A glutamine on one helix of the damage-inducible protein DinB, from Bacillales, lay at the heart of the site studied here, with an exposed leucine farther along the same helix and an acidic loop nearby. The starting binder was a helical miniprotein of 66 residues. All structures and binding outcomes described here were computed, not measured.

Target sequence: MSLKTFEHAAWANRQIFELLQQGNEPAEKPLVLFGHVLAAEQIWLARINGEDASAFPIWPEYSLEKCEELMQQNMSGYQLLFARLKAVDFNEKIAYPNSKGNLFHTAINDILTHVSLHGSYHRGQIASLIRQGGGTPINTDYIAFVRQLE

Starting binder: MRKLSAEEIDELVEAYLRAYASASFGRRFSGRFRENVREAIRNMIERGDEEAFEAFLEFARKNLKK

Predicted starting complex, target first:
Amino acid sequence: MSLKTFEHAAWANRQIFELLQQGNEPAEKPLVLFGHVLAAEQIWLARINGEDASAFPIWPEYSLEKCEELMQQNMSGYQLLFARLKAVDFNEKIAYPNSKGNLFHTAINDILTHVSLHGSYHRGQIASLIRQGGGTPINTDYIAFVRQLE
Amino acid sequence: MRKLSAEEIDELVEAYLRAYASASFGRRFSGRFRENVREAIRNMIERGDEEAFEAFLEFARKNLKK
Repeated sequence: MSLKTFEHAAWANRQIFELLQQGNEPAEKPLVLFGHVLAAEQIWLARINGEDASAFPIWPEYSLEKCEELMQQNMSGYQLLFARLKAVDFNEKIAYPNSKGNLFHTAINDILTHVSLHGSYHRGQIASLIRQGGGTPINTDYIAFVRQLE
Repeated sequence: MRKLSAEEIDELVEAYLRAYASASFGRRFSGRFRENVREAIRNMIERGDEEAFEAFLEFARKNLKK
């Protein structure tokens, strides 16, 4: 997993935030999904960093303002993670419990892959909901991100 | 990029943790997390990655007054 996939996620989240900020959001479902994307990023980062993630809600009902704060925190936190990790560190397994207390061990590389795929999955749901509500969604696919770097 | 003293780096680590805690329910952070932040700062300085370091400072400066 590369820094570029994180840069994509940060860019994609900013696109969603700006779309929701424009006030063309008649229902709260896109906002709840966006909060969930950001909450998952927070939870997984805390686990990688050896912090207790049990207090973080998985499905928060954050305001857009709280989402902006968390989005910026997550961007900074993952940027620092990539600044410290060496190639060998991506194979390190992180121990963490699920909500039932079952213990899992997952390599950092697999966690980062999950965070990227999970974000893209839910941003697709957001795009679908926006279109169903009569809005115009924005394309947040990885390849769209890469193309605008040209 | 200029060298920073160990004391200057420690101050930046704590400022970062304060800024980071505002969205993290004010939770205390482990010694491992502090060392992870310190290592990231040292790596940015060693590599001369001014863009990354300035972004870090922008985030950390939100709470330097505490």

The starting design served as the first lead. Every change was made in the binder, and each variant was built on the current lead and compared with it.

The first variant was Tyr20Phe + Phe29Met + Ala52Gln. Tyr20, in helix 1, rested against target Gln73, Phe29 in the following loop grazed target Glu51, and Ala52 in helix 3 had no stable partner. Checked in silico, the combination looked like a downgrade. No reliable binding pose emerged, and no single change could be blamed.

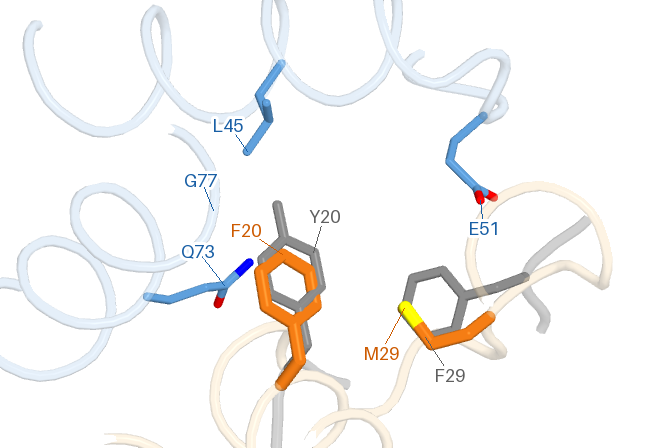
Tyr20Phe + Phe29Met near target Gln73 and Glu51, with old side chains in gray, new ones in orange and target residues in blue. The close-ups each come from a single predicted structure, whose polar contacts are dashed; some don't hold up in repeat predictions, and the text doesn't count them.

In Phe25Leu + Ser30Val + Met44Leu, the original loop residue Phe25 lay against target Phe56 and Pro57, Ser30 hydrogen-bonded to target Glu51, and Met44 in helix 2 touched target Leu80 and Ala83. The set was likely a setback. Its placement was uncertain, though losing an aromatic ring and a hydrogen-bonding hydroxyl could both have mattered.

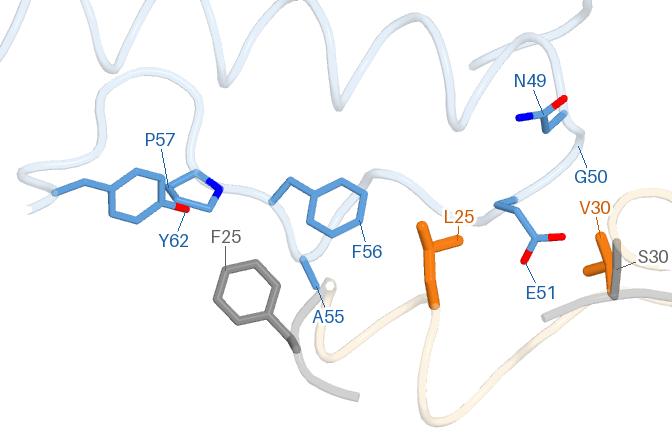
Phe25Leu + Ser30Val, overlaid on the earlier pose, near target Glu51, Phe56 and Pro57.

Phe29Tyr added a hydroxyl to the ring that brushed target Glu51. With it introduced, predicted affinity fell. The model gave no dependable pose, and so slight an original contact did not explain the loss.

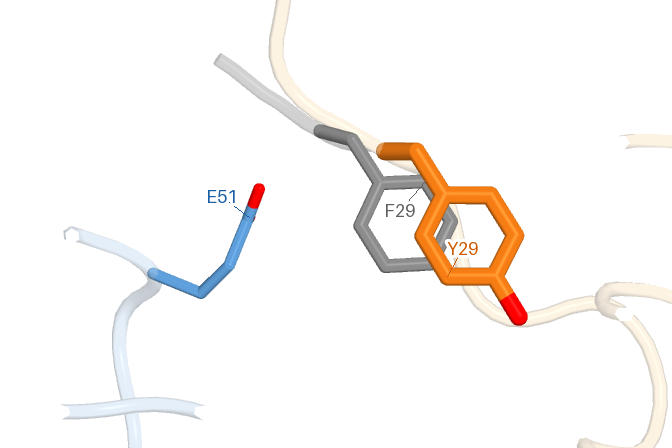
Phe29Tyr beside target Glu51.

Phe56Thr replaced a ring in the binder's helix 3 that covered target Leu80. Judged against the current lead, the variant's modelled hold was looser. It could not be placed with confidence; a small, polar threonine probably shielded the leucine poorly.

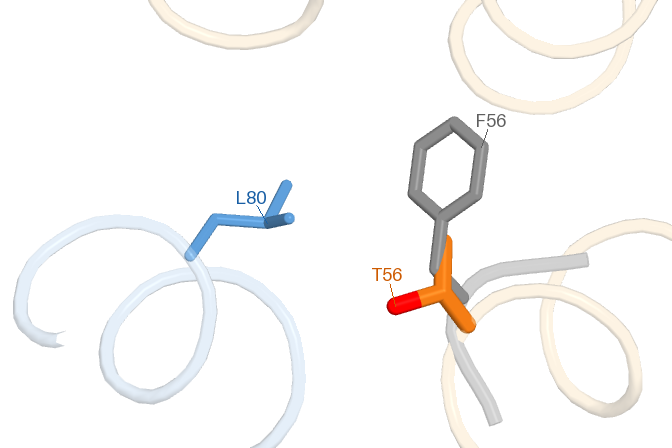
Binder Phe56Thr beside target Leu80.

Ala52Leu enlarged the helix 3 residue that had lacked a stable partner. The prediction was a better binder, and it became the lead. Leu52 reached target Gln79, although binder Met44 lost its packing on target Leu80. The longer nonpolar side chain presumably filled space that alanine had left open.

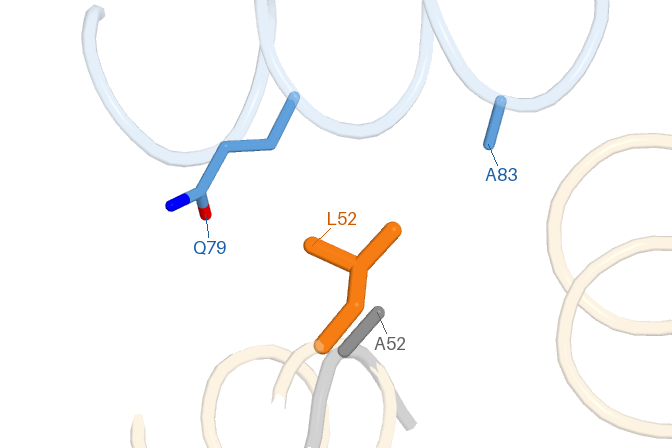
Ala52Leu near target Gln79 and Ala83.

Arg27Lys altered a loop residue that formed a salt bridge with target Glu51, hydrogen-bonded to the target's Asp52 backbone and leaned on its Phe56. In silico this looked like a wash, and it was not kept. Lysine retained all but the salt bridge, suggesting that this charge pair was dispensable.

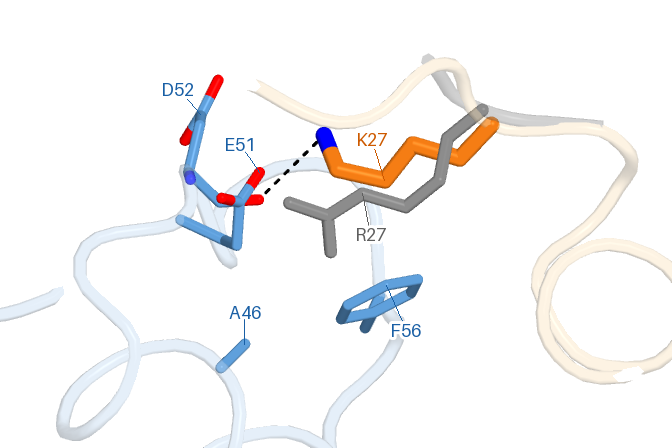
Arg27Lys near target Glu51, Asp52 and Phe56.

Phe33His changed a helix 2 ring that lay across target Asn49 and Glu51. It was likely a major setback. His33 kept only the Glu51 contact, and binder Tyr16 lost its hydrogen bond to target Ser76. The smaller, more polar ring may have supported the surrounding packing less well.

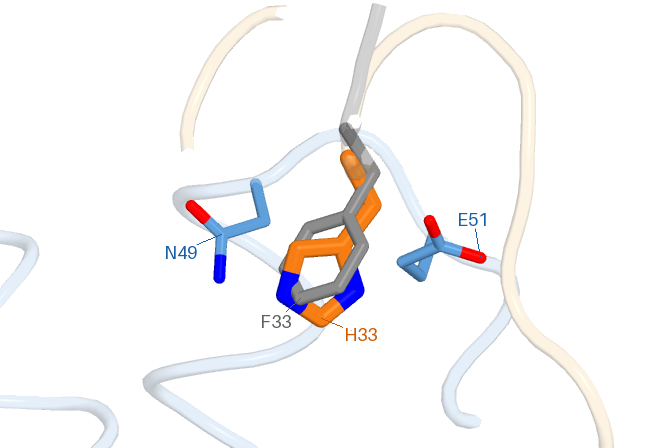
Phe33His near target Asn49 and Glu51.

The next variant was Ala23Val + Phe59Asn. Ala23 in helix 1 sat against target Glu69, Leu70 and Gln73, its backbone hydrogen-bonded to target Gln42 and Gln73, while Phe59 in helix 3 spanned target Gln72, Gln73 and Ser76. With both changes in place, computed affinity fell sharply. No trustworthy pose remained. Crowding by valine, loss of the broad ring, or both could have been responsible.

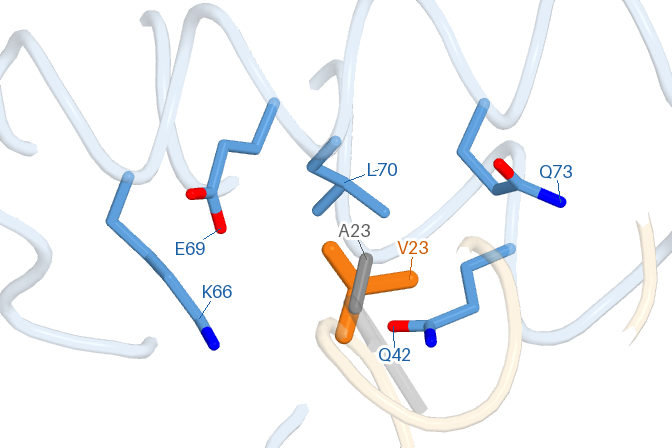
Ala23Val near target Gln42, Glu69, Leu70 and Gln73.

Arg27His + Arg32Leu + Met44His replaced the arginine that engaged target Glu51, Asp52 and Phe56, along with two helix 2 residues: Arg32 skimmed the target around Asn49, and Met44 now only grazed target Leu80 and Ala83. Against the current lead, the predicted grip was far looser. The binder found no convincing position, and the effects could not be separated.

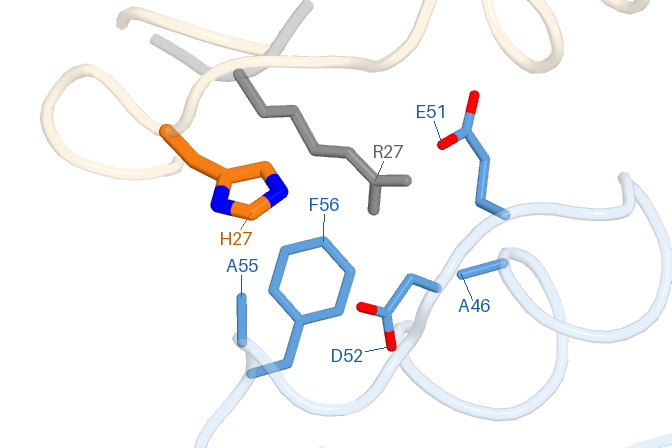
Arg27His near target Glu51, Asp52 and Phe56.

Tyr20Gly + Ser22His removed the helix 1 ring on target Gln73 and enlarged a serine in light contact with target Lys66 and Glu69. The forecast was a much worse binder. The pose was unresolved; glycine offers no side chain and tends to destabilize helices, but histidine may also have contributed.

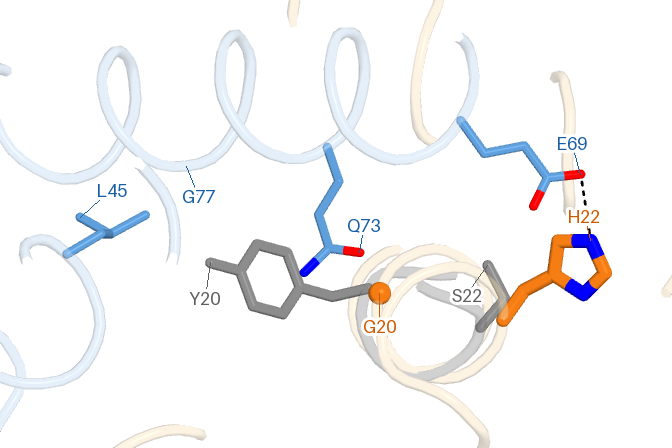
Tyr20Gly + Ser22His near target Gln73 and Glu69.

Ser22His + Ala40Trp paired the same serine change with a large ring in helix 2, where Ala40 fitted against target Leu80. Checked computationally, it looked like a steep downgrade. Again no credible pose formed. Tryptophan plausibly overfilled a close contact, although Ser22His, never tested alone, was equally a suspect.

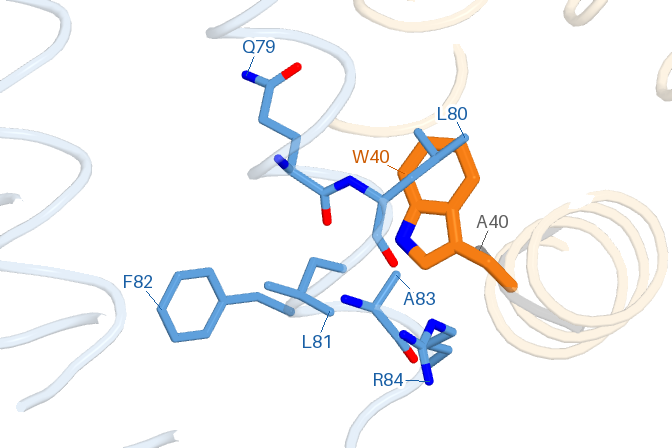
Ala40Trp, overlaid on the earlier pose, near target Leu80, Ala83 and Arg84.

Tyr20Gln exchanged the ring resting on target Gln73 for a flexible amide. This was likely an improvement, and it became the lead. Gln20 still packed there and added a hydrogen bond to the Gln73 backbone. That polar fit apparently outweighed the loss of hydrogen bonds from binder Tyr16 to target Ser76 and from binder Ser30 to target Glu51.

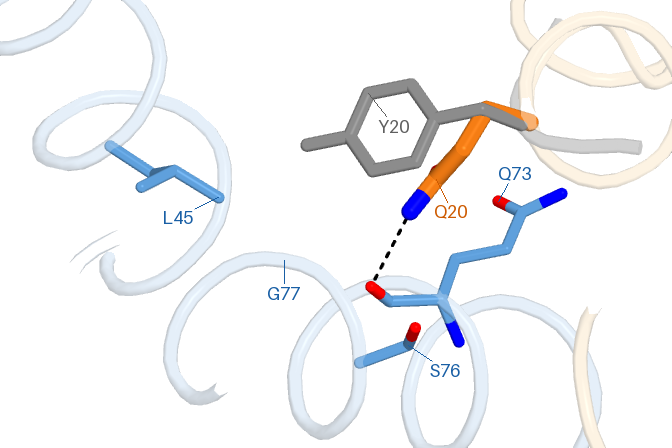
Tyr20Gln near target Gln73, Ser76 and Gly77.

Arg28Lys swapped one positive loop residue for another at a position only fleetingly touching target Glu51. Predicted affinity held steady, and the lead was unchanged. Lysine made the same marginal contact, as might be expected of a conservative change at the rim.

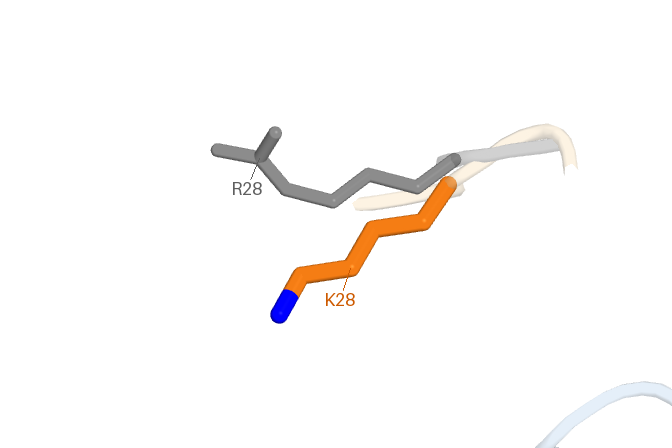
Arg28Lys, with no target residue close enough to be drawn.

Lys66Arg changed the binder's terminal residue, which had no lasting contact with the target. Relative to the current lead, the modelled hold was neither firmer nor looser, and the change was set aside. Arginine brushed target Glu69 and binder Ser22 gained a hydrogen bond to target Gln73, without evident benefit.

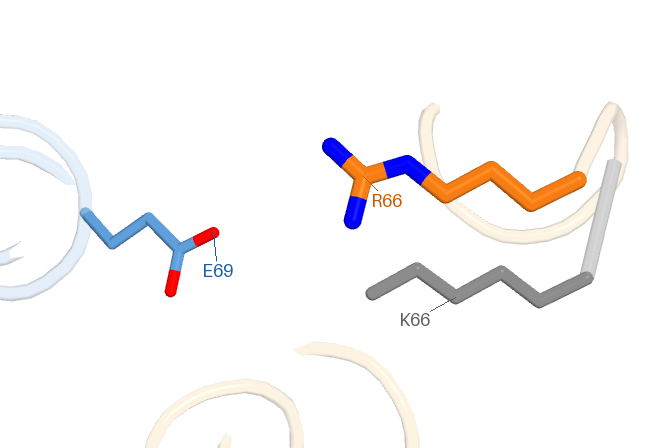
Binder Lys66Arg near target Glu69.

In Leu17Val + Arg27Tyr + Phe29Tyr, the original Leu17 in helix 1 made no stable target contact, Arg27 paired with target Glu51 and lay on target Phe56, and Phe29 grazed Glu51. The computed result was a better binder, and all three were carried forward. Tyr27 spread over target Glu51, Asp52, Ala55 and Phe56, hydrogen-bonding to Glu51 and the Asp52 backbone. Tyr29 settled on Glu51, Val17 stayed off the target, and binder Tyr16 regained target Ser76. Tyrosine's broad ring and hydroxyl may have suited this mixed acidic and nonpolar loop, but no change was isolated here, and Phe29Tyr alone had been unfavorable in the starting design.

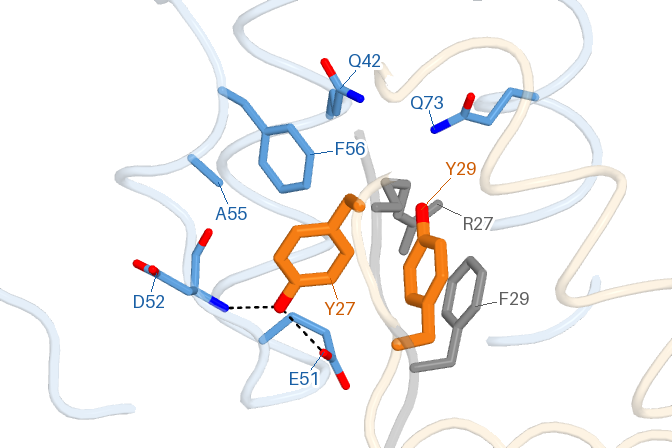
Arg27Tyr + Phe29Tyr near target Glu51, Asp52, Ala55 and Phe56.

Ala21Ser + Arg28Lys changed a helix 1 residue and a loop residue, neither then in steady contact with the target. In silico the pair looked like an upgrade, and it became the lead. Ser21 remained off the interface and Lys28 only skimmed target Glu51, so the contacts did not account for the gain. Arg28Lys alone had been neutral, which hinted at a role for the serine, though that comparison used an earlier lead.

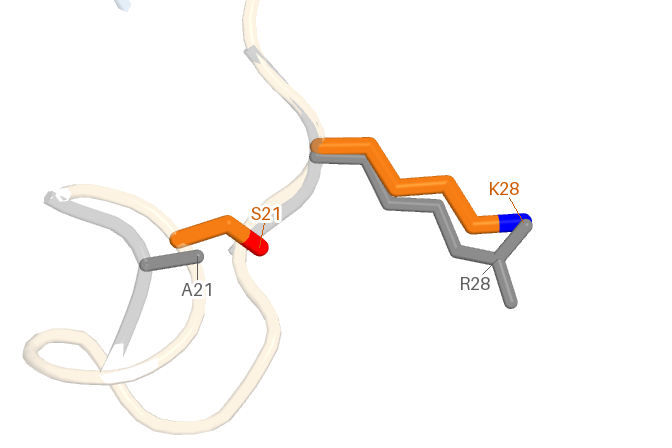
Ala21Ser + Arg28Lys, with no target residue close enough to be drawn.

Asn36Lys placed a positive charge in helix 2, where asparagine lay against target Arg84. It was likely a setback. Lys36 hydrogen-bonded to the backbone of target Asn49, and both it and binder Phe33 packed on that residue, but its charge sat close to Arg84. Repulsion probably outweighed the added contacts.

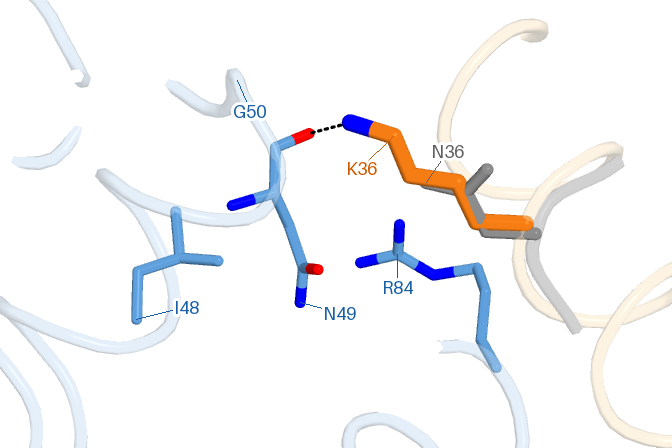
Asn36Lys near target Asn49 and Arg84.

In Gln20Thr + Arg32His, the outgoing glutamine hydrogen-bonded to both the side chain and backbone of target Gln73, whereas Arg32 had no regular partner. With the pair introduced, predicted affinity dropped. Thr20 kept only the packing, and His32 grazed target Asn49. Hydrogen bonds around binder Ser22 and Ala23 rearranged, and Tyr16 lost its hydrogen bond and packing with target Ser76. Threonine may have been too short to replace glutamine, although a cost from His32 could not be excluded.

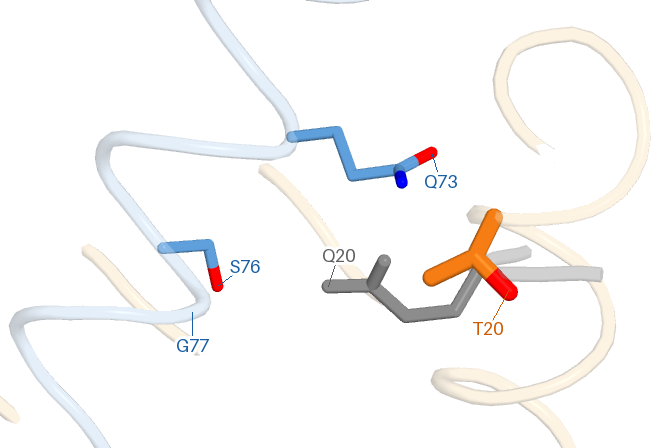
Gln20Thr near target Gln73, Ser76 and Gly77.

The best design overall therefore carried Leu17Val + Tyr20Gln + Ala21Ser + Arg27Tyr + Arg28Lys + Phe29Tyr + Ala52Leu. It was predicted to bind far better than the starting design, through a confidently modelled interface.

Final binder: MRKLSAEEIDELVEAYVRAQSSASFGYKYSGRFRENVREAIRNMIERGDEELFEAFLEFARKNLKK

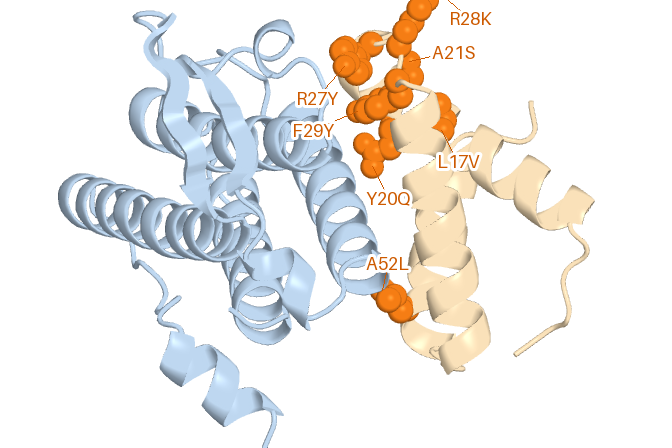
The final complex, with the target in pale blue, the binder in pale orange and side chains differing from the start as orange spheres.

Along the target's central helix, the predictions favored a glutamine at binder position 20 to hydrogen-bond with Gln73, flanked by Tyr16 on target Ser76, a compact Ala23, a polar Ser24 and the ring of Phe59. Around target Leu80 and Gln79 they favored nonpolar cover from binder Val37, Ala40, Leu52 and Phe56. At the target's Glu51 loop, the favored combination included tyrosines at binder positions 27 and 29, with Ser30 as a hydrogen-bond partner, and a salt bridge appeared unnecessary. The predictions argued against smaller polar replacements for binder Phe33 or Phe56 and against positive charge at position 36, beside target Arg84. More tentatively, since these changes came only in combinations, they also disfavored extra bulk at binder positions 22, 23 and 40 and short side chains at position 20.